Changing a nanobody against a MarR family regulator

Target, a MarR family transcriptional regulator from Thermomicrobia: MREQRQRLTERLLENLRLVIQALHATSSRQWMELELTTAQLRMLFTLATAQPATVGELAERLDISGPTASHLVDRLVQAGLVSRAEDPADRRRTLVRLTAAGDDLTRRLRQGNREALLPLLERLALEDLESLDRGLAALAQAAKDSGLASPELERGVRDTGTR

Starting nanobody binder, numbered sequentially along its chain: QVQLQESGGGLVQTGGSLRLSCKASGRTSSINIMAWSRQAPGKQREFVASILWSDGTAYYSGSVKGRFTVSRDNAKETVYLQMNDLKPEDSAVYYCAALVPDGPFLGFPMLIYWGRGTQVTVSS

Predicted complex (target, then binder):
């Protein structure tokens, strides 16, 4: 019993590793065809979290100089991914926001693992999909019981990570 | 905080071969995937090949499959691209990339680090 459980657990972890590796490999292609630097990507994701933002706010959030932030914004405007306008309350300030294209890109990049996972799930026989759902539902319940559940659901019950 | 340095580009005749190298430095233990992309003038950047750092599983675009081989040497923290049977349409700047899982959602979004690129020119 204990030896069977241990061997099955090891196989489960290895299978999970293989699935995660396949998701990363499958989804990585869209990242490799971007013409954006790491700094530009960080700025896009910062805006996606909280926009509009001034150039000064972006510089602060990214821990870079104002001139560096201004340069990054210029490049993203040229790429059609952000726009800027004068702040109507203070014409010395520039407000930056994602364009529709920038919003679409950041959304797709943040959710790329879901888009990679769905085709794999569609390949499963219904019996296998049902078995996977049962196993994952049981695991999700175990996480809730141990206090590892979603912060939104378990906000008041944080300190229970006992076995 | 990953830095990448490509080498091995140059001029070669149609049907020839080149081997590109990309050495990674910095916080290389976090790298999950190493990859090659290319960009010709006026064209969009194009995926060429990738390799999982952990086990060496490789993936190729259809345009290079069978002609190009990606490989790794983890001890040297280096990835290679062996390019055989080169064609004029393979002419481009070739970029090395390292992908690092960074997000809480199964490692998404990923950070991507680029090299400076190396020019490959295939003449007829």
């Amino acid at each position: 019993m204990r030896e069977q459980r241990q061997r099955l657990t090891e196989r489960l972890l290895e299978n999970l590793r293989l699935v995660i590796q396949a998701l990363h490999a499958t989804s990585s292609r869209q990242w490799m065809e971007l013409e954006l630097t790491t700094a530009q990507l960080r700025m896009l994701f910062t805006l996606a979290t909280a926009q509009p933002a001034t150039v000064g706010e972006l510089a602060e959030r990214l821990d870079i100089s104002g001139p560096t932030a201004s340069h990054l914004v210029d490049r993203l405007v040229q790429a059609g991914l952000v726009s800027r306008a004068e702040d109507p309350a203070d014409r010395r300030r520039t407000l930056v926001r994602l364009t529709a294209a920038g919003d679409d890109l950041t959304r797709r990049l943040r959710q790329g693992n879901r888009e990679a996972l769905l085709p794999l799930l569609e390949r499963l026989a219904l019996e296998d999909l049902e078995s996977l759902d049962r196993g994952l539902a049981a695991l999700a319940q175990a996480a809730k019981d141990s206090g590892l559940a979603s912060p939104e659901l378990e906000r008041g019950v944080r300190d229970t990570g006992t076995r | 905080q990953v830095q990448l340095q490509e080498s091995g580009g140059g001029l070669v005749q149609t049907g020839g071969s080149l081997r590109l190298s990309c050495k990674a430095s910095g916080r290389t233990s976090s790298i999950n995937i190493m990859a090659w992309s290319r960009q010709a003038p006026g064209k969009q950047r194009e995926f060429v090949a990738s390799i999982l750092w952990s086990d060496g599983t490789a993936y190729y675009s259809g345009s290079v499959k069978g002609r190009f081989t990606v490989s790794r040497d983890n001890a040297k923290e280096t990835v290679y691209l062996q390019m055989n049977d080169l064609k004029p349409e393979d002419s481009a700047v070739y970029y090395c990339a390292a992908l690092v899982p960074d997000g809480p959602f199964l490692g998404f979004p990923m950070l991507i680090y680029w090299g400076r690129g190396t020019q490959v020119t295939v003449s007829s």

All structures and binding outcomes here come from computation rather than measurement.

1. Would S54T, D55H and P109F compromise the binder's hold on the target? Prediction: Yes, they likely would. Neither the starting design nor this variant can be placed reliably on the target, so contacts cannot explain the effect of these CDR2 and CDR3 changes. The starting design remains the current lead.

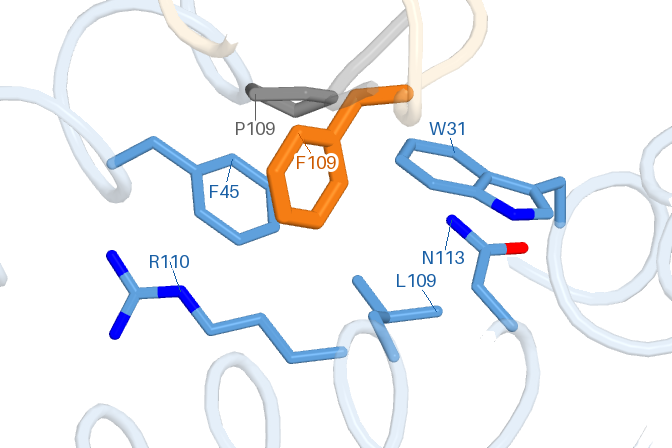
P109F with target Trp31, Phe45 and Arg110, showing the old side chain in gray, the new in orange and target residues in blue. Each close-up shows one of several predicted models, with close polar atoms joined by dashes; the text counts only contacts that most of the models share.

2. By your estimate, do A35T, G107D and F108T improve, impair or maintain binding? Prediction: They likely impair it. The changes add polar groups to CDR1 and CDR3, but again there is no dependable model of the complex to show why they fare worse. They are dropped.

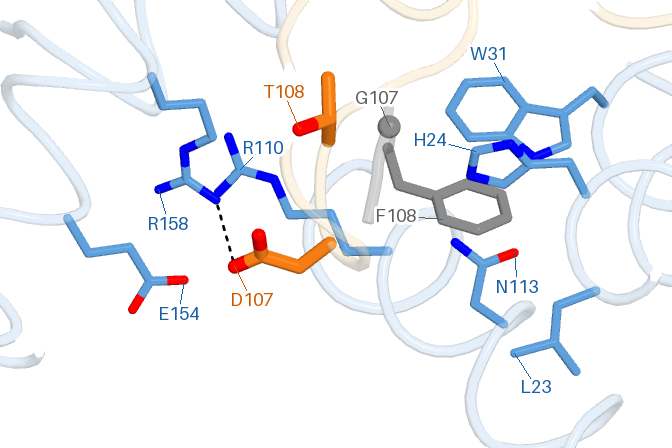
F108T and G107D with target His24, Trp31, Arg110 and Asn113.

3. Is the variant with A35G, L52F and F108I a weaker or stronger partner for the target? Prediction: Far stronger, it appears. The binder now takes up a well-defined position. Its Phe52 in CDR2 lies against target helix residues Gln21, His24 and Ala25, its Ile108 in CDR3 meets target Trp31 and Arg110, and its Gly35 in CDR1 grazes target Met32. A flat ring may cover the helix better than leucine, though no change is tested alone. This becomes the current lead.

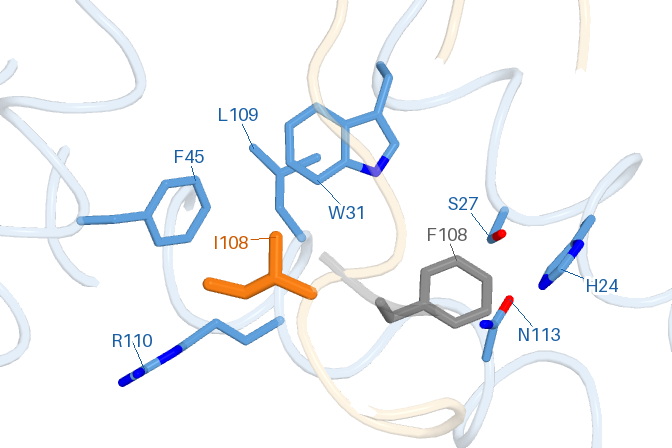
F108I with target Trp31, Phe45 and Arg110.

4. Will F52W, F105M and I112L let the binder engage the target more strongly? Prediction: No, less strongly. Binder Trp52 keeps target Gln21 and His24 but loses Ala25, and binder Met105 gives up phenylalanine's contact with target Ile20. Binder Leu112 retains the backbone hydrogen bond to target Thr38 while trading Met32 for Leu41. All three remain hydrophobic, which suggests that shape matters. The current lead stands.

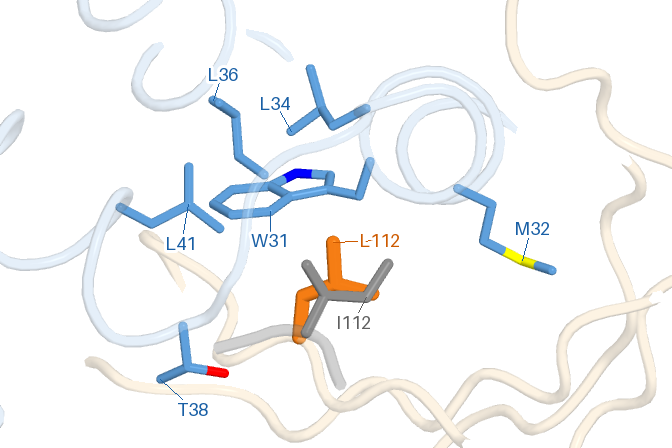
I112L with target Trp31, Met32, Thr38 and Leu41.

5. Would Y59M and M110Q loosen the binder's hold? Prediction: Unlikely; the hold probably stays about the same. Binder Met59 rests on target Ala25 as tyrosine does. Binder Gln110 leans on target Trp31, where methionine only brushes His24 and Trp31, and binder Ser50 settles against target Met32. With packing largely preserved, the pair seems tolerated, but it is not carried forward.

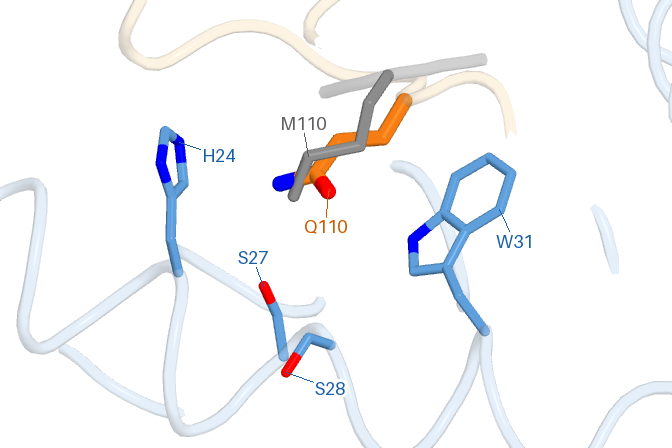
M110Q with target His24, Ser27, Ser28 and Trp31.

6. Should S50D, F52W and T57E be expected to improve, impair or maintain binding? Prediction: They likely impair it severely. The variant has no reliable placement. In the current lead, binder Ser50 sits by target Met32 and binder Thr57 hydrogen-bonds to target Gln21. Since Trp52 still allows a defined complex in variant 4, the acidic changes are suspects: burying a charge beside methionine is usually costly. None is kept.

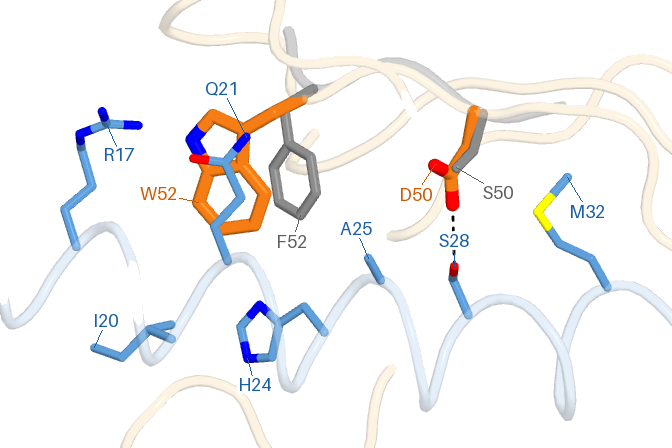
F52W and S50D with target Gln21, His24, Ala25 and Met32.

7. Do Y59F, G107P and P109L make a weaker or stronger partner? Prediction: Weaker, it appears. Binder Phe59 keeps target Ala25, binder Pro107 skims target Asn113, and binder Leu109 adds target Phe45 to the existing Trp31 contact. However, binder Ile108 loses target Arg110. Moving a rigid proline within CDR3 may reshape the loop at a cost that outweighs the new packing. The current lead is unchanged.

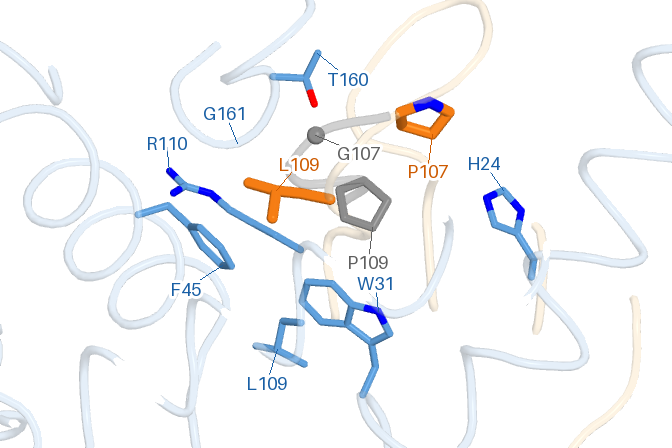
P109L and G107P with target Trp31, Phe45 and Arg110.

8. Will D102E and F105R let the binder grip the target more strongly? Prediction: Yes, more strongly. Binder Glu102 forms a salt bridge with target Arg42, plausibly because it reaches farther than aspartate, which has no lasting partner. Binder Tyr113 also gains packing against target Thr38. These gains seem to outweigh two losses: binder Arg105 lacks phenylalanine's contact with target Ile20, and binder Ile108 leaves target Arg110. Both changes enter the current lead.

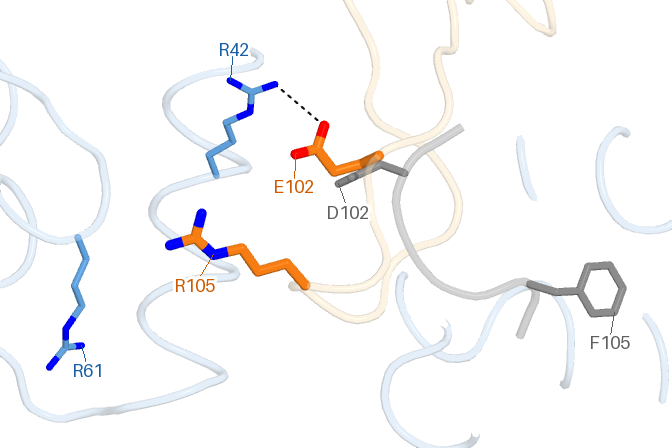
F105R and D102E with target Arg42 and Arg61, the old binder superimposed on the new pose.

9. Would F52K, P104V and Y113F compromise the hold on the target? Prediction: Yes, probably by a wide margin. Binder Lys52 only grazes target His24, giving up the ring's broad helix contact, and binder Asp55 loses its salt bridge to target Arg17. Binder Phe113 still meets target Thr38 but lacks the hydroxyl to hydrogen-bond with Arg42. Binder position 104 has no stable contact either way, so the other two changes are likelier causes. All are discarded.

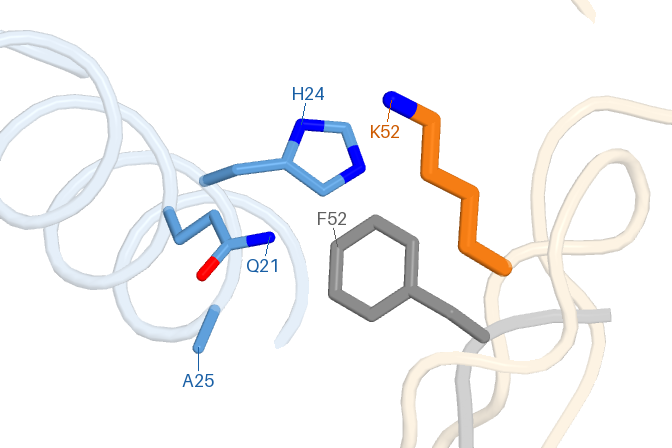
F52K with target Gln21, His24 and Ala25.

10. What is your estimate for G35A and F52L: improved, impaired or maintained binding? Prediction: Likely impaired. Both restore starting residues. Binder Leu52 reaches target Gln21 but not His24 or Ala25. Binder Ala35 and Ser50 now press on target Met32, while binder Ala97 loses it. Reduced helix coverage is a plausible cause, though the rearrangement around the methionine may contribute. The current lead keeps Gly35 and Phe52.

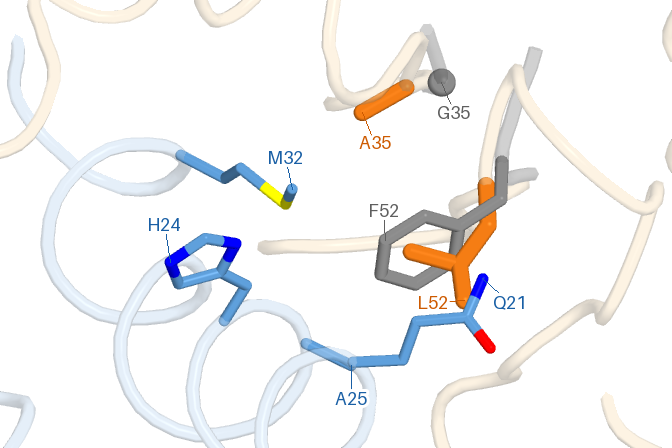
F52L and G35A with target Gln21, His24, Ala25 and Met32.

11. Is the variant with N32S, P101I and M110W a weaker or stronger partner? Prediction: Stronger, it appears. Binder Trp110 spans target His24, Ser28 and Trp31, where methionine reaches only His24, and binder Arg45 gains a backbone hydrogen bond to target Glu35. Binder Ser32 gives up a faint touch on target His24, and binder position 101 still has no steady partner. The broad indole ring is the likeliest contributor, although it is not tested separately. This becomes the current lead.

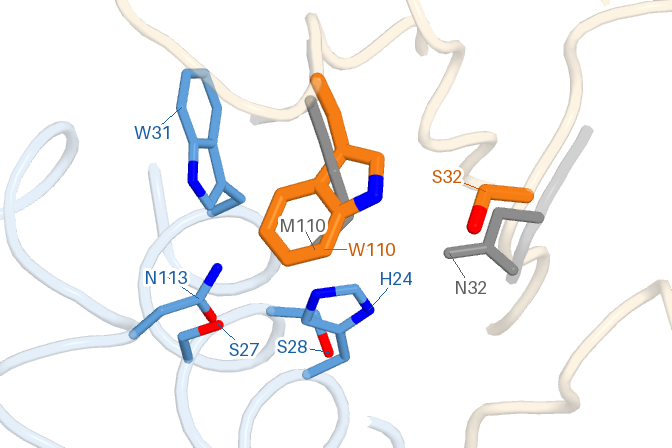
M110W and N32S with target His24, Ser28 and Trp31.

12. Will S50F, F52K and L99I make the binder engage more strongly? Prediction: No, far less strongly. Binder Phe50 covers target Ala25, Ser28 and Met32, but binder Lys52 keeps only target Gln21, and binder Ile99 loses target Trp31 and Met32. The binder also loses its Asp55 salt bridge and packing by Gln39 and Thr57. The added bulk apparently cannot replace the fit of the original ring and leucine. The current lead stays.

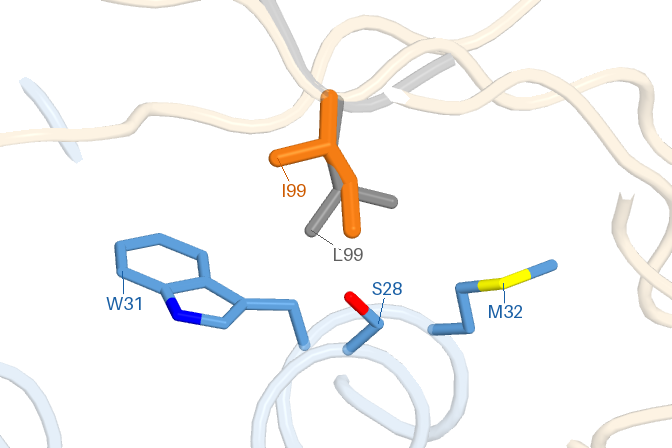
L99I with target Ser28, Trp31 and Met32.

13. Would T57H, L111E and Y113Q weaken the binder's hold? Prediction: Yes, likely a great deal. Binder Leu111 nestles among target Thr38, Leu41 and Arg42, whereas glutamate finds no stable contact, suggesting that this spot favors a nonpolar group despite the arginine. Binder Gln113 hydrogen-bonds to target Thr38 instead of Arg42, and binder His57 loses the hydrogen bond to target Gln21. The binder's Glu102 salt bridge also disappears. The changes are dropped.

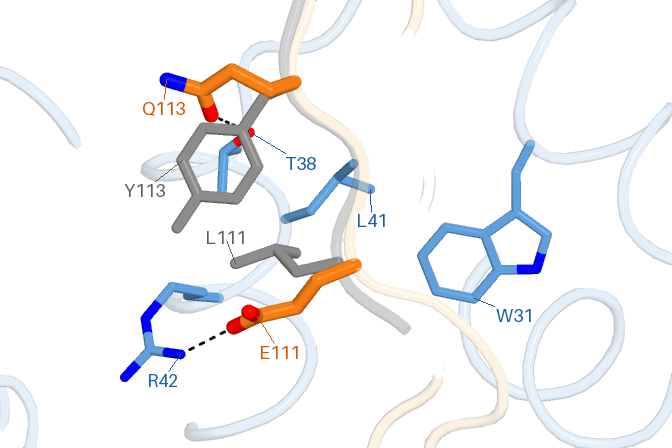
L111E and Y113Q with target Thr38, Leu41 and Arg42.

14. Would you expect F52T and Y113T to improve, impair or maintain binding? Prediction: They likely impair it. Binder Thr52 no longer holds the target helix, and binder Thr113 merely brushes target Thr38, without the hydrogen bond to Arg42. Binder Ile33 picks up target His24, but binder Trp110 loses target Ser28. Threonine seems too short to stand in for these rings, so the current lead keeps both.

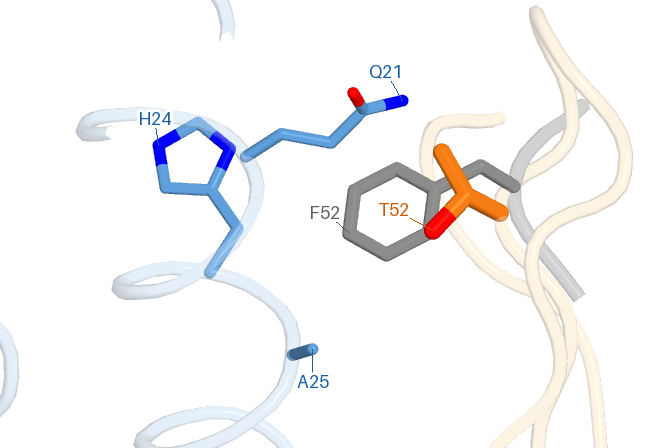
F52T with target Gln21, His24 and Ala25.

15. Do G35A, I108G and W110M give a weaker or stronger partner? Prediction: Far weaker, it appears. Binder Ile108 fits against target Trp31, Phe45 and Arg110, while glycine scarcely reaches the last of these. Binder Met110 keeps target Trp31 but loses His24 and Ser28. New contacts, including binder Ala35 on target Met32 and binder Ile33 and Ile101 on target His24, apparently cannot offset the lost packing. The variant is set aside.

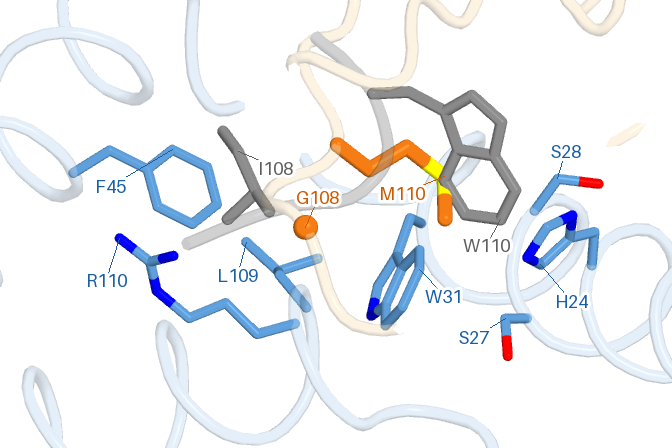
W110M and I108G with target His24, Ser28, Trp31, Phe45 and Arg110.

16. Will F52Y, L99P and R105E let the binder engage the target more strongly? Prediction: No, far less strongly. Replacing binder Arg105 removes a positive charge near target Arg42, yet the variant cannot be placed with confidence. Proline may distort the backbone where binder Leu99 meets target Ser28, Trp31 and Met32, but there are no dependable contacts to apportion the loss. The current lead stands.

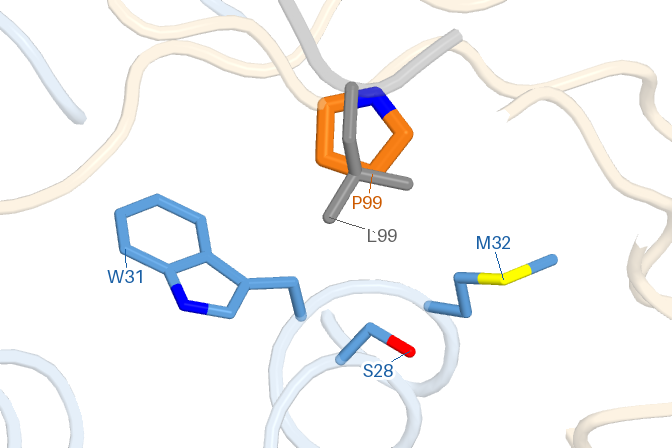
L99P with target Ser28, Trp31 and Met32, the variant superimposed on the earlier design's pose.

The best design overall is variant 11, which carries N32S, A35G, L52F, P101I, D102E, F105R, F108I and M110W. Its interface is confidently modelled, and it is predicted to bind far better than the start.

Final sequence: QVQLQESGGGLVQTGGSLRLSCKASGRTSSISIMGWSRQAPGKQREFVASIFWSDGTAYYSGSVKGRFTVSRDNAKETVYLQMNDLKPEDSAVYYCAALVIEGPRLGIPWLIYWGRGTQVTVSS

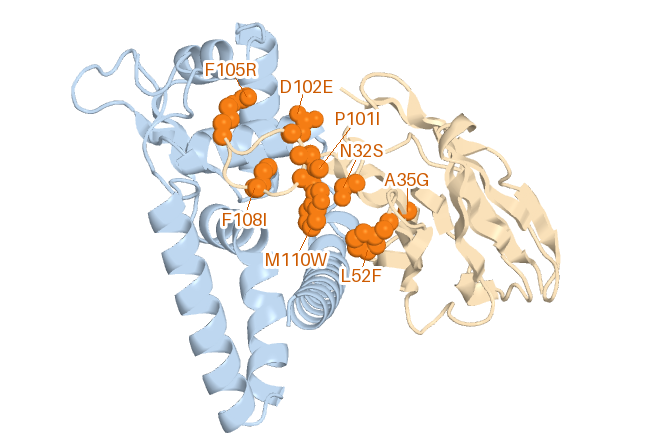
The whole final complex, with the target pale blue, the binder pale orange and side chains that differ from the start as orange spheres.

What does this target want from a binder? The predictions favor a hydrophobic CDR3 around target Trp31, Met32 and Phe45, built from aliphatic Leu99, Leu106, Ile108 and Ile112 and the broad ring of Trp110. Around target Thr38 and Arg42, they favor the binder's nonpolar Leu111, hydrogen-bonding Tyr113 and long, acidic Glu102.

Along the target helix bearing Gln21, His24 and Ala25, they favor binder Phe52, supported by Thr57 and by the salt bridge from Asp55 to target Arg17. Binder framework residues Ser37, Gln39, Arg45, Phe47 and Trp114 hold the target's Met32 to Leu36 stretch, though no variant tests them.

The predictions argue against shrinking binder positions 108 and 113, putting charge at 50 or 111, and replacing Leu99 or Gly35. Every replacement of binder Phe52, even by another aromatic, belongs to a variant predicted to bind less well. Because changes always come in groups, each of these preferences remains an inference.